The starting design is a 77-residue minibinder that lays two helices against a CoA-binding domain-containing protein from Smittium.

Target sequence: MSSSQLAFFSSKLFAVSGASADPSKFGNIILNHYLSNKYKVIPINPRGGKIQDLECATSIQEFIQLAKSKFNLEPNQLSLSIVTPPAISEKTIFAAIEAGIKNIWLQPGSEPSGYKEMAIKNNVSIIGGGPCVLVSSAM

Starting design: MSIEELMEILERRIQRLIREIQELEREDFEEEFGDEKDNDADKDEEKKNIKKILIKIFKALIKLLKLLRKFEREEEA

Co-folded model of the target and the binder:
Amino acid sequence: MSSSQLAFFSSKLFAVSGASADPSKFGNIILNHYLSNKYKVIPINPRGGKIQDLECATSIQEFIQLAKSKFNLEPNQLSLSIVTPPAISEKTIFAAIEAGIKNIWLQPGSEPSGYKEMAIKNNVSIIGGGPCVLVSSAM
Amino acid sequence: MSIEELMEILERRIQRLIREIQELEREDFEEEFGDEKDNDADKDEEKKNIKKILIKIFKALIKLLKLLRKFEREEEA
């Protein structure tokens, strides 16, 4: 496991951007992985509501508000999984960077072009280009 | 072939499989929210069935990878 992957999993709270209540969607599989391995996780979905009895954050801003109010955690103590189409992922990365999130994981197929340059320019860790959170945590 | 080489091959197959699953999800989204209606119900059912199979294969490959890693650790001990 790389140093970036170790840092990612060291967080006490995670989010899944692109989480879904639909069990046939990959965003549901990712969310359930966090739950079954007993990670504390918040689903992020613009529709809001509840997924797997968890209250959804509708945005990155709502996620960081919940992290602070319920967990007393600052954005640099959080890790964000992204499982959305590349154009949406790009917007989510910008929002996460603006909010101060330092550990981001792009699932295969979610990577916007230029994500590596975004990571360097903003001094954040963005895992992408192949690694899957289910594969790496299975180690 | 070594266990390490087999695990590397398996990880690459898993990565490609995830990309294929997500491509099917994008196509479904565009069909549901597009202005044109697709009346080919057999084609939609086939895509749904293919996606279900790919997800089952994905879960099986993850289980196999976990097992191979366990065997590799036991050999090193």

All structures and effects on binding here are computed predictions, not measurements. Target residues are always labelled as such; the others are the binder's.

Helix 1 runs from target V135 past target P108 and F26 toward target P85, with I18 in a largely nonpolar patch midway. Helix 2 lies alongside, setting I55 against target I29 and F58 against target F26 and L134. Each mutant is made from, and compared with, the best design so far, called the incumbent.

The first mutant combines E11M, R69W and R73E. E11 touches target V135, R69 hydrogen-bonds to that residue's backbone, and R73 grazes target M139. The mutant should bind less avidly than the incumbent. W69 rests on target V135 and A138 without the hydrogen bond, while M11 and E73 find no steady partner. Any of these losses could contribute.

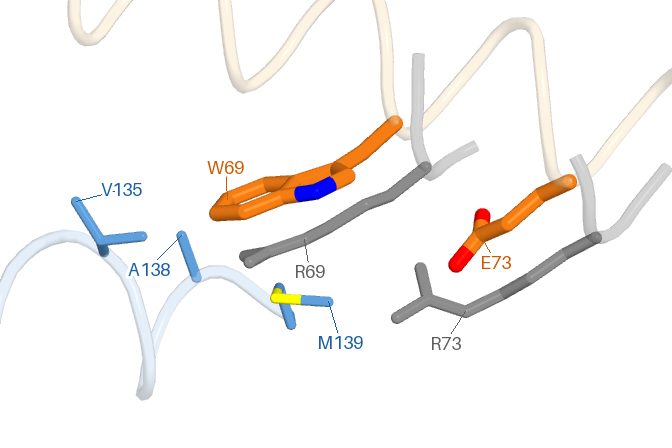
R69W and R73E near target V135, A138 and M139, with old side chains gray, new ones orange and target residues blue. These views use one predicted model apiece and draw its polar contacts as dashes; the text follows the consensus of the predictions, so the two can differ.

L65M alters a helix 2 leucine that lies against target V135. The predicted verdict is neutral, and the incumbent stays. Methionine keeps the contact, suggesting that either nonpolar side chain serves.

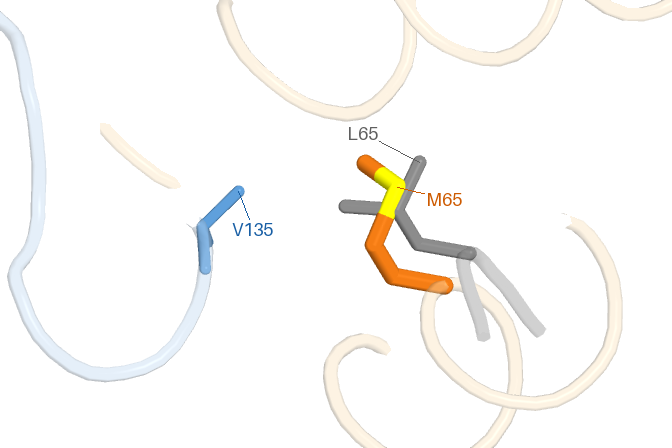
L65M beside target V135.

E25M and R26L replace neighbors in helix 1. E25 touches target K25 and hydrogen-bonds to the backbone of target F26, while R26 bonds to that of target G109. In the model, this looks like a worse binder. Both bonds disappear, L26 settles against target V83, T84 and G109, and the pose shifts, drawing E11, I14 and Q15 from their contacts. The new packing apparently cannot compensate.

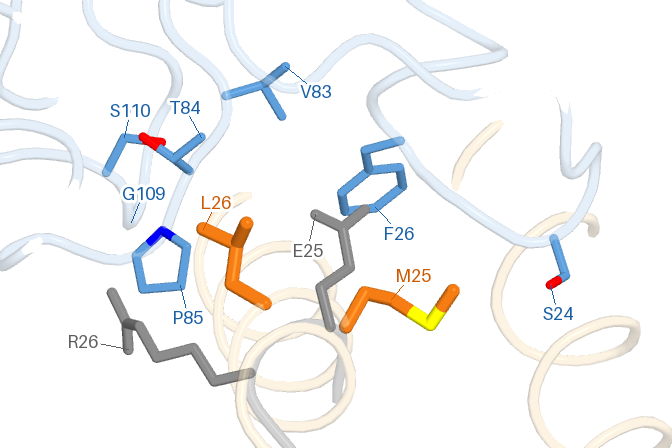
R26L and E25M near target F26, V83, T84 and G109, with the old binder laid onto the new pose.

Q15L changes a helix 1 glutamine resting on target G130. The prediction is reduced binding. Leucine still touches that glycine, so the local packing does not explain the result, though a polar side chain may better suit the loop's backbone.

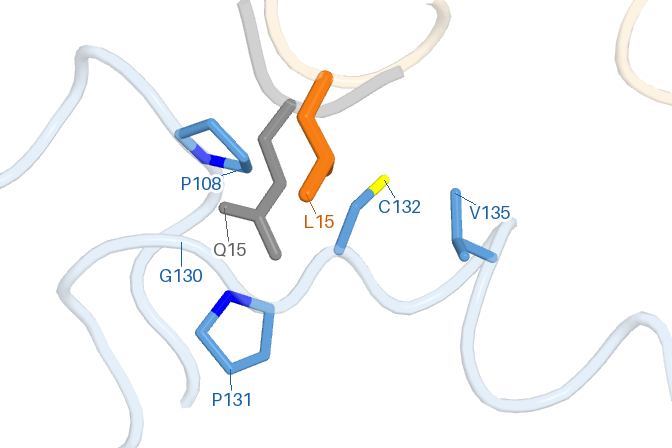
Q15L beside target G130, P131 and C132.

R19S, R26K and R69V replace the arginines that form a salt bridge with target E111 and hydrogen bonds with the backbone of target G109 and V135, respectively. The mutant is expected to bind less avidly. All three polar interactions go, and S19 hardly reaches the target. These losses are a likely cause, but their shares cannot be separated.

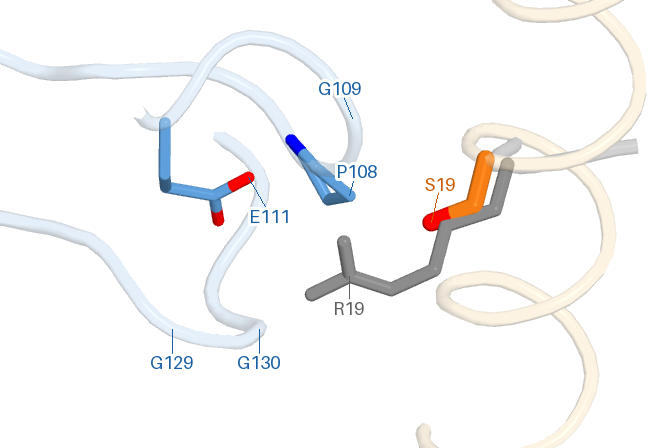
R19S near target P108, G109 and E111.

E25D shortens the acid that meets target K25 and F26. The computed effect is neutral, so E25 stays. Aspartate gives up the backbone hydrogen bond but remains against target K25, hinting that negative charge matters more here than the bond.

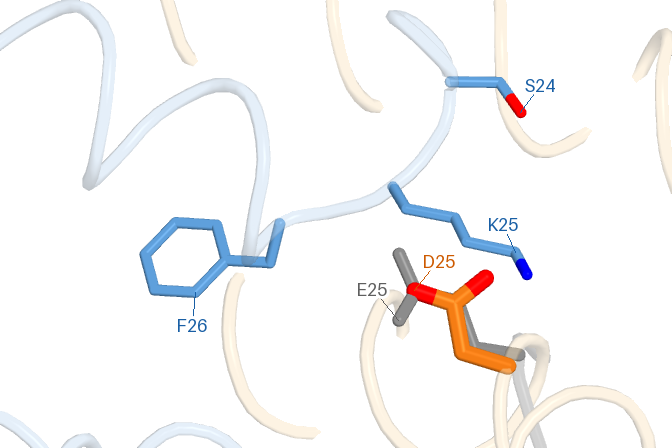
E25D beside target S24, K25 and F26.

E11F and E25R replace the glutamates at target V135 and target K25, respectively. This looks like a far worse binder in the prediction, which cannot place it reliably on the target. Repulsion between R25 and target K25 is plausible, although F11 may also contribute.

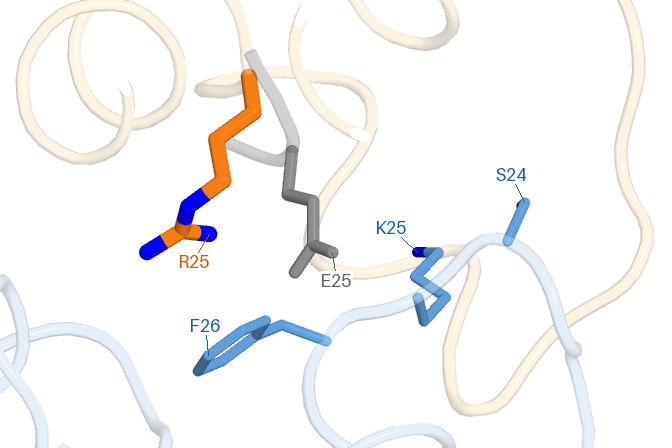
E25R near target K25 and F26, with the mutant laid onto the incumbent's pose.

L6M, I18V and R26E all fall in helix 1. L6 has no steady contact, I18 meets target F26, P108 and C132, and R26 reaches target P85, P86 and G109. Binding is predicted to be about unchanged, and none is kept. V18 retains its partners and E26 still touches target P85, so both positions seem tolerant.

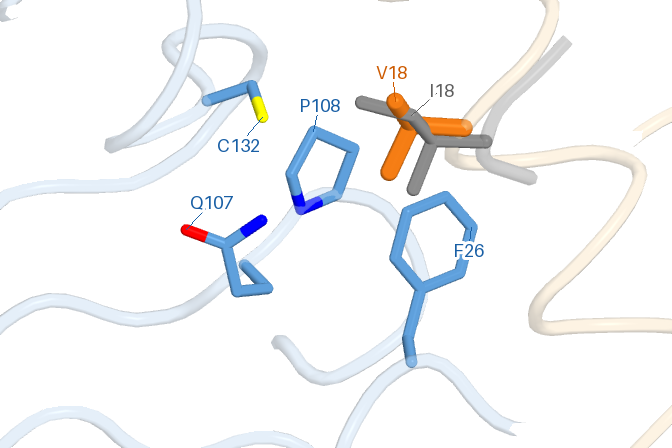
I18V among target F26, P108 and C132.

F33Y adds a hydroxyl to a ring near the end of helix 1 that has no steady target contact. The mutant should bind more avidly, and it becomes the incumbent. Y33 lies against target P46 and I88, F29 reaches target T84, and D28 forms a salt bridge with target K25, although R26 loses contacts. The more polar ring probably helps seat this end of the helix among the target's loops.

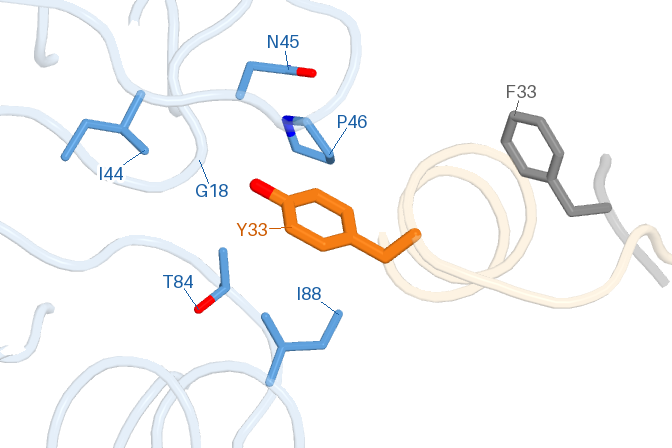
F33Y near target P46, T84 and I88, with the old binder laid onto the new pose.

Q22H and K59F alter one position in each helix. Q22 touches target F26 and hydrogen-bonds to target S110 and the backbone of target P108, whereas K59 has no steady partner. The pair is predicted to stabilize binding, and both are carried forward. H22 fits against target V83, T84, P85 and G109, bonding to the backbone of target T84 and G109, while F59 covers target I29. Bridging two loops and burying nonpolar surface could each help.

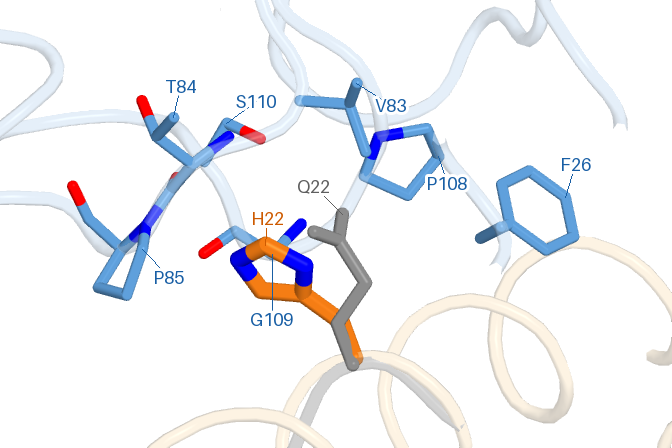
Q22H among target F26, T84, P108 and G109.

I18V returns, now with E32D and I62L. I18 occupies its patch by target F26, E32 touches target R47, and I62 only brushes target V135. The modelled mutant looks like a better binder, and all three join the incumbent. D32 hydrogen-bonds to target N45 and forms a salt bridge with target R47, while L62 meets target L134 and V135. Since V18 keeps the same partners, the other two are likelier contributors, though neither is tested alone.

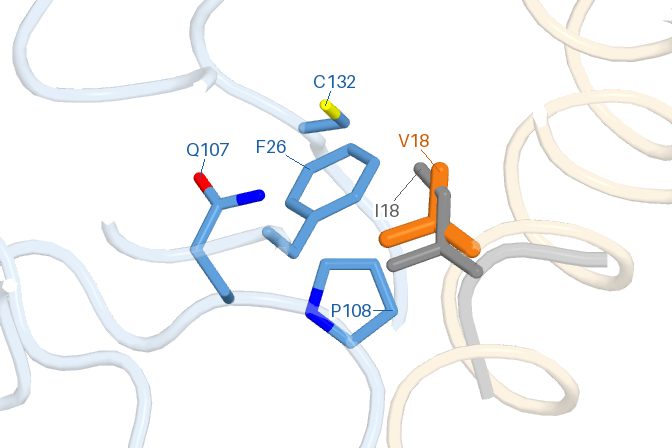
I18V beside target F26, Q107, P108 and C132.

F29M, Y33E and F59M replace three aromatic residues. F29 covers target V83, T84 and P85, and F59 covers target I29. Y33 lies against target P46, T84 and I88 and by now bonds to the backbone of target G18. The prediction is greatly reduced binding. E33 disengages, both methionines touch less, and D32 loses target N45. The rings probably supplied packing that these flexible replacements cannot.

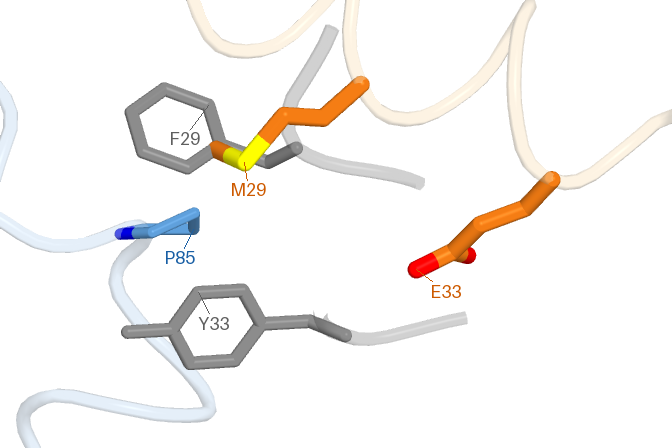
Y33E and F29M with target P85, the old binder laid onto the new pose.

In the mutant with R16E, F29V and D35I, only F29 starts with steady contacts, on target V83, T84 and P85. It should bind more avidly, and it becomes the incumbent. I35, in the loop after helix 1, reaches target I88, V29 keeps target T84 and P85, and E16 stays free. D32 also gains a salt bridge with target K25. The added nonpolar contact may help, and position 29 evidently can do without a ring.

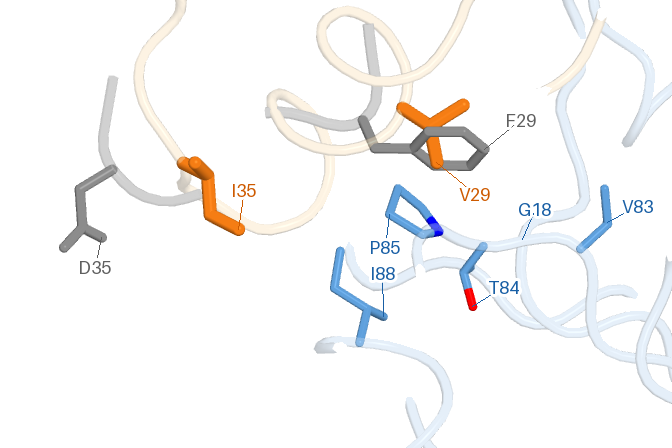
F29V and D35I near target T84, P85 and I88.

R26E and D32E change the arginine on target P85 and the aspartate held by target K25, N45 and R47. The computed verdict is neutral, and neither is kept. E26 preserves its contact, while E32 loses the salt bridge to target R47 but retains its bonds to target K25 and N45, which seem sufficient here.

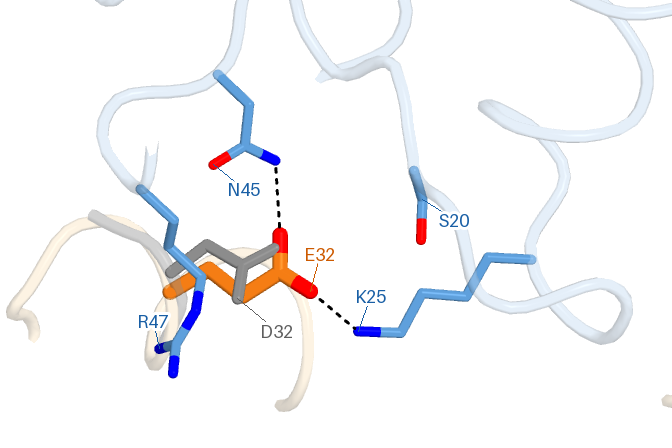
D32E among target K25, N45 and R47.

D32E is next combined with M7I and K52R, both at positions lacking steady contacts. In the model, this looks like a much worse binder. E32 forms neither salt bridge, H22 loses target T84, and R52 bonds to the backbone of target S24, close to target K25. Crowding two positive charges may disturb the network around position 32.

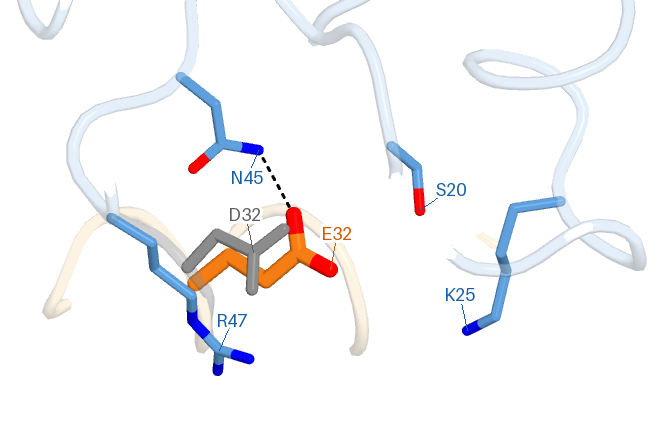
D32E near target S20, K25, N45 and R47.

K52R alone changes just that unengaged helix 2 lysine. It is predicted to do essentially nothing to binding and is not kept. R52 now makes no steady contact either, so the preceding loss probably depends on the combination, with a role for M7I not excluded.

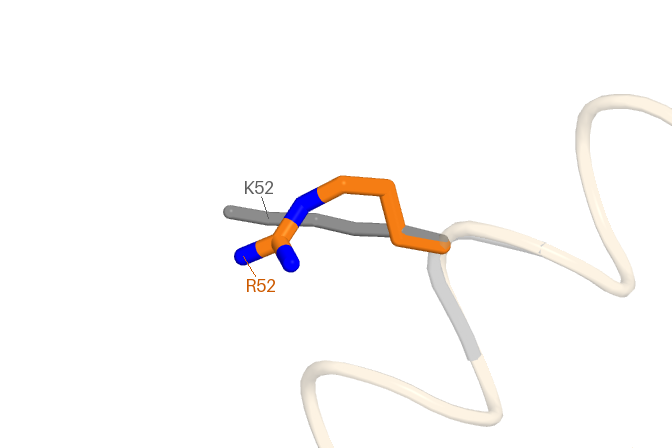
K52R, with no target residue close enough to draw.

E25R, E30D and L62Q alter residues that meet target K25 and F26, target P85, and target L134 and V135, respectively. The mutant should bind far less avidly. No dependable pose emerges, as with the earlier mutant carrying R25. Charge repulsion is again a suspect, as is a polar glutamine facing nonpolar side chains.

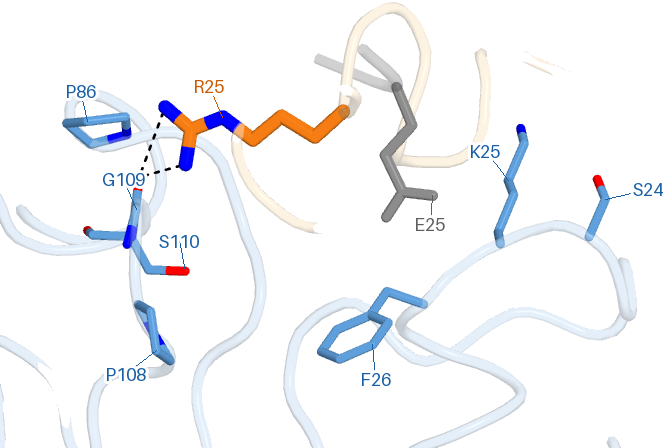
E25R with target S24, K25 and F26.

R19T, E25A and F59E replace the partners of target E111, K25 and I29, respectively. The predicted verdict is strongly destabilizing for binding. T19 loses the salt bridge, A25 has no steady contact, and E59 scarcely reaches target I29. Giving up two charge matches and a hydrophobic contact together probably accounts for the drop.

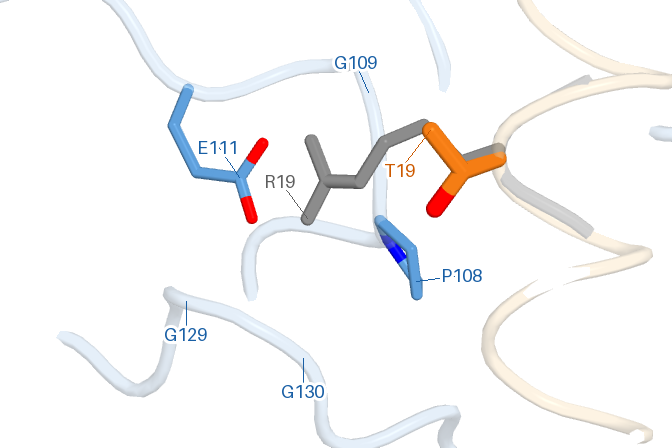
R19T near target P108, G109 and E111.

The best design overall carries R16E, I18V, Q22H, F29V, E32D, F33Y, D35I, K59F and I62L. It is predicted to bind far better than the starting design, with a confidently modelled interface.

Final design: MSIEELMEILERRIQELVREIHELEREDVEEDYGIEKDNDADKDEEKKNIKKILIKIFFALLKLLKLLRKFEREEEA

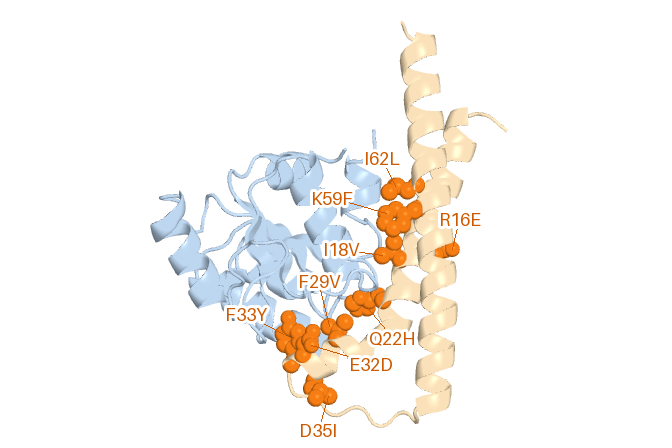
The final complex, with the target pale blue, the binder pale orange and side chains that differ from the start as orange spheres.

Against this target, the predictions favor nonpolar packing flanked by matched polar groups. V18 and F58 cover target F26, I55 and F59 cover target I29, and L62 meets target L134 and V135. Around the end of helix 1, they favor tyrosine at 33, the one gain traced to a single mutation, with nonpolar residues at 29 and 35 against target P85 and I88.

The favored polar groups are acids at 25 and 32 facing target K25 and R47, arginine at 19 facing target E111, and side chains that hydrogen-bond to target backbone, as Q15, H22 and R69 do. Conservative changes at 18 and 65, and even charge reversal at 26, appear tolerated. The predictions disfavor leucine at 15 and, on the evidence of combined mutations, removing or reversing the charge at 25, replacing the arginines at 19 and 69, or putting acids at 33 and 59 or glutamine at 62.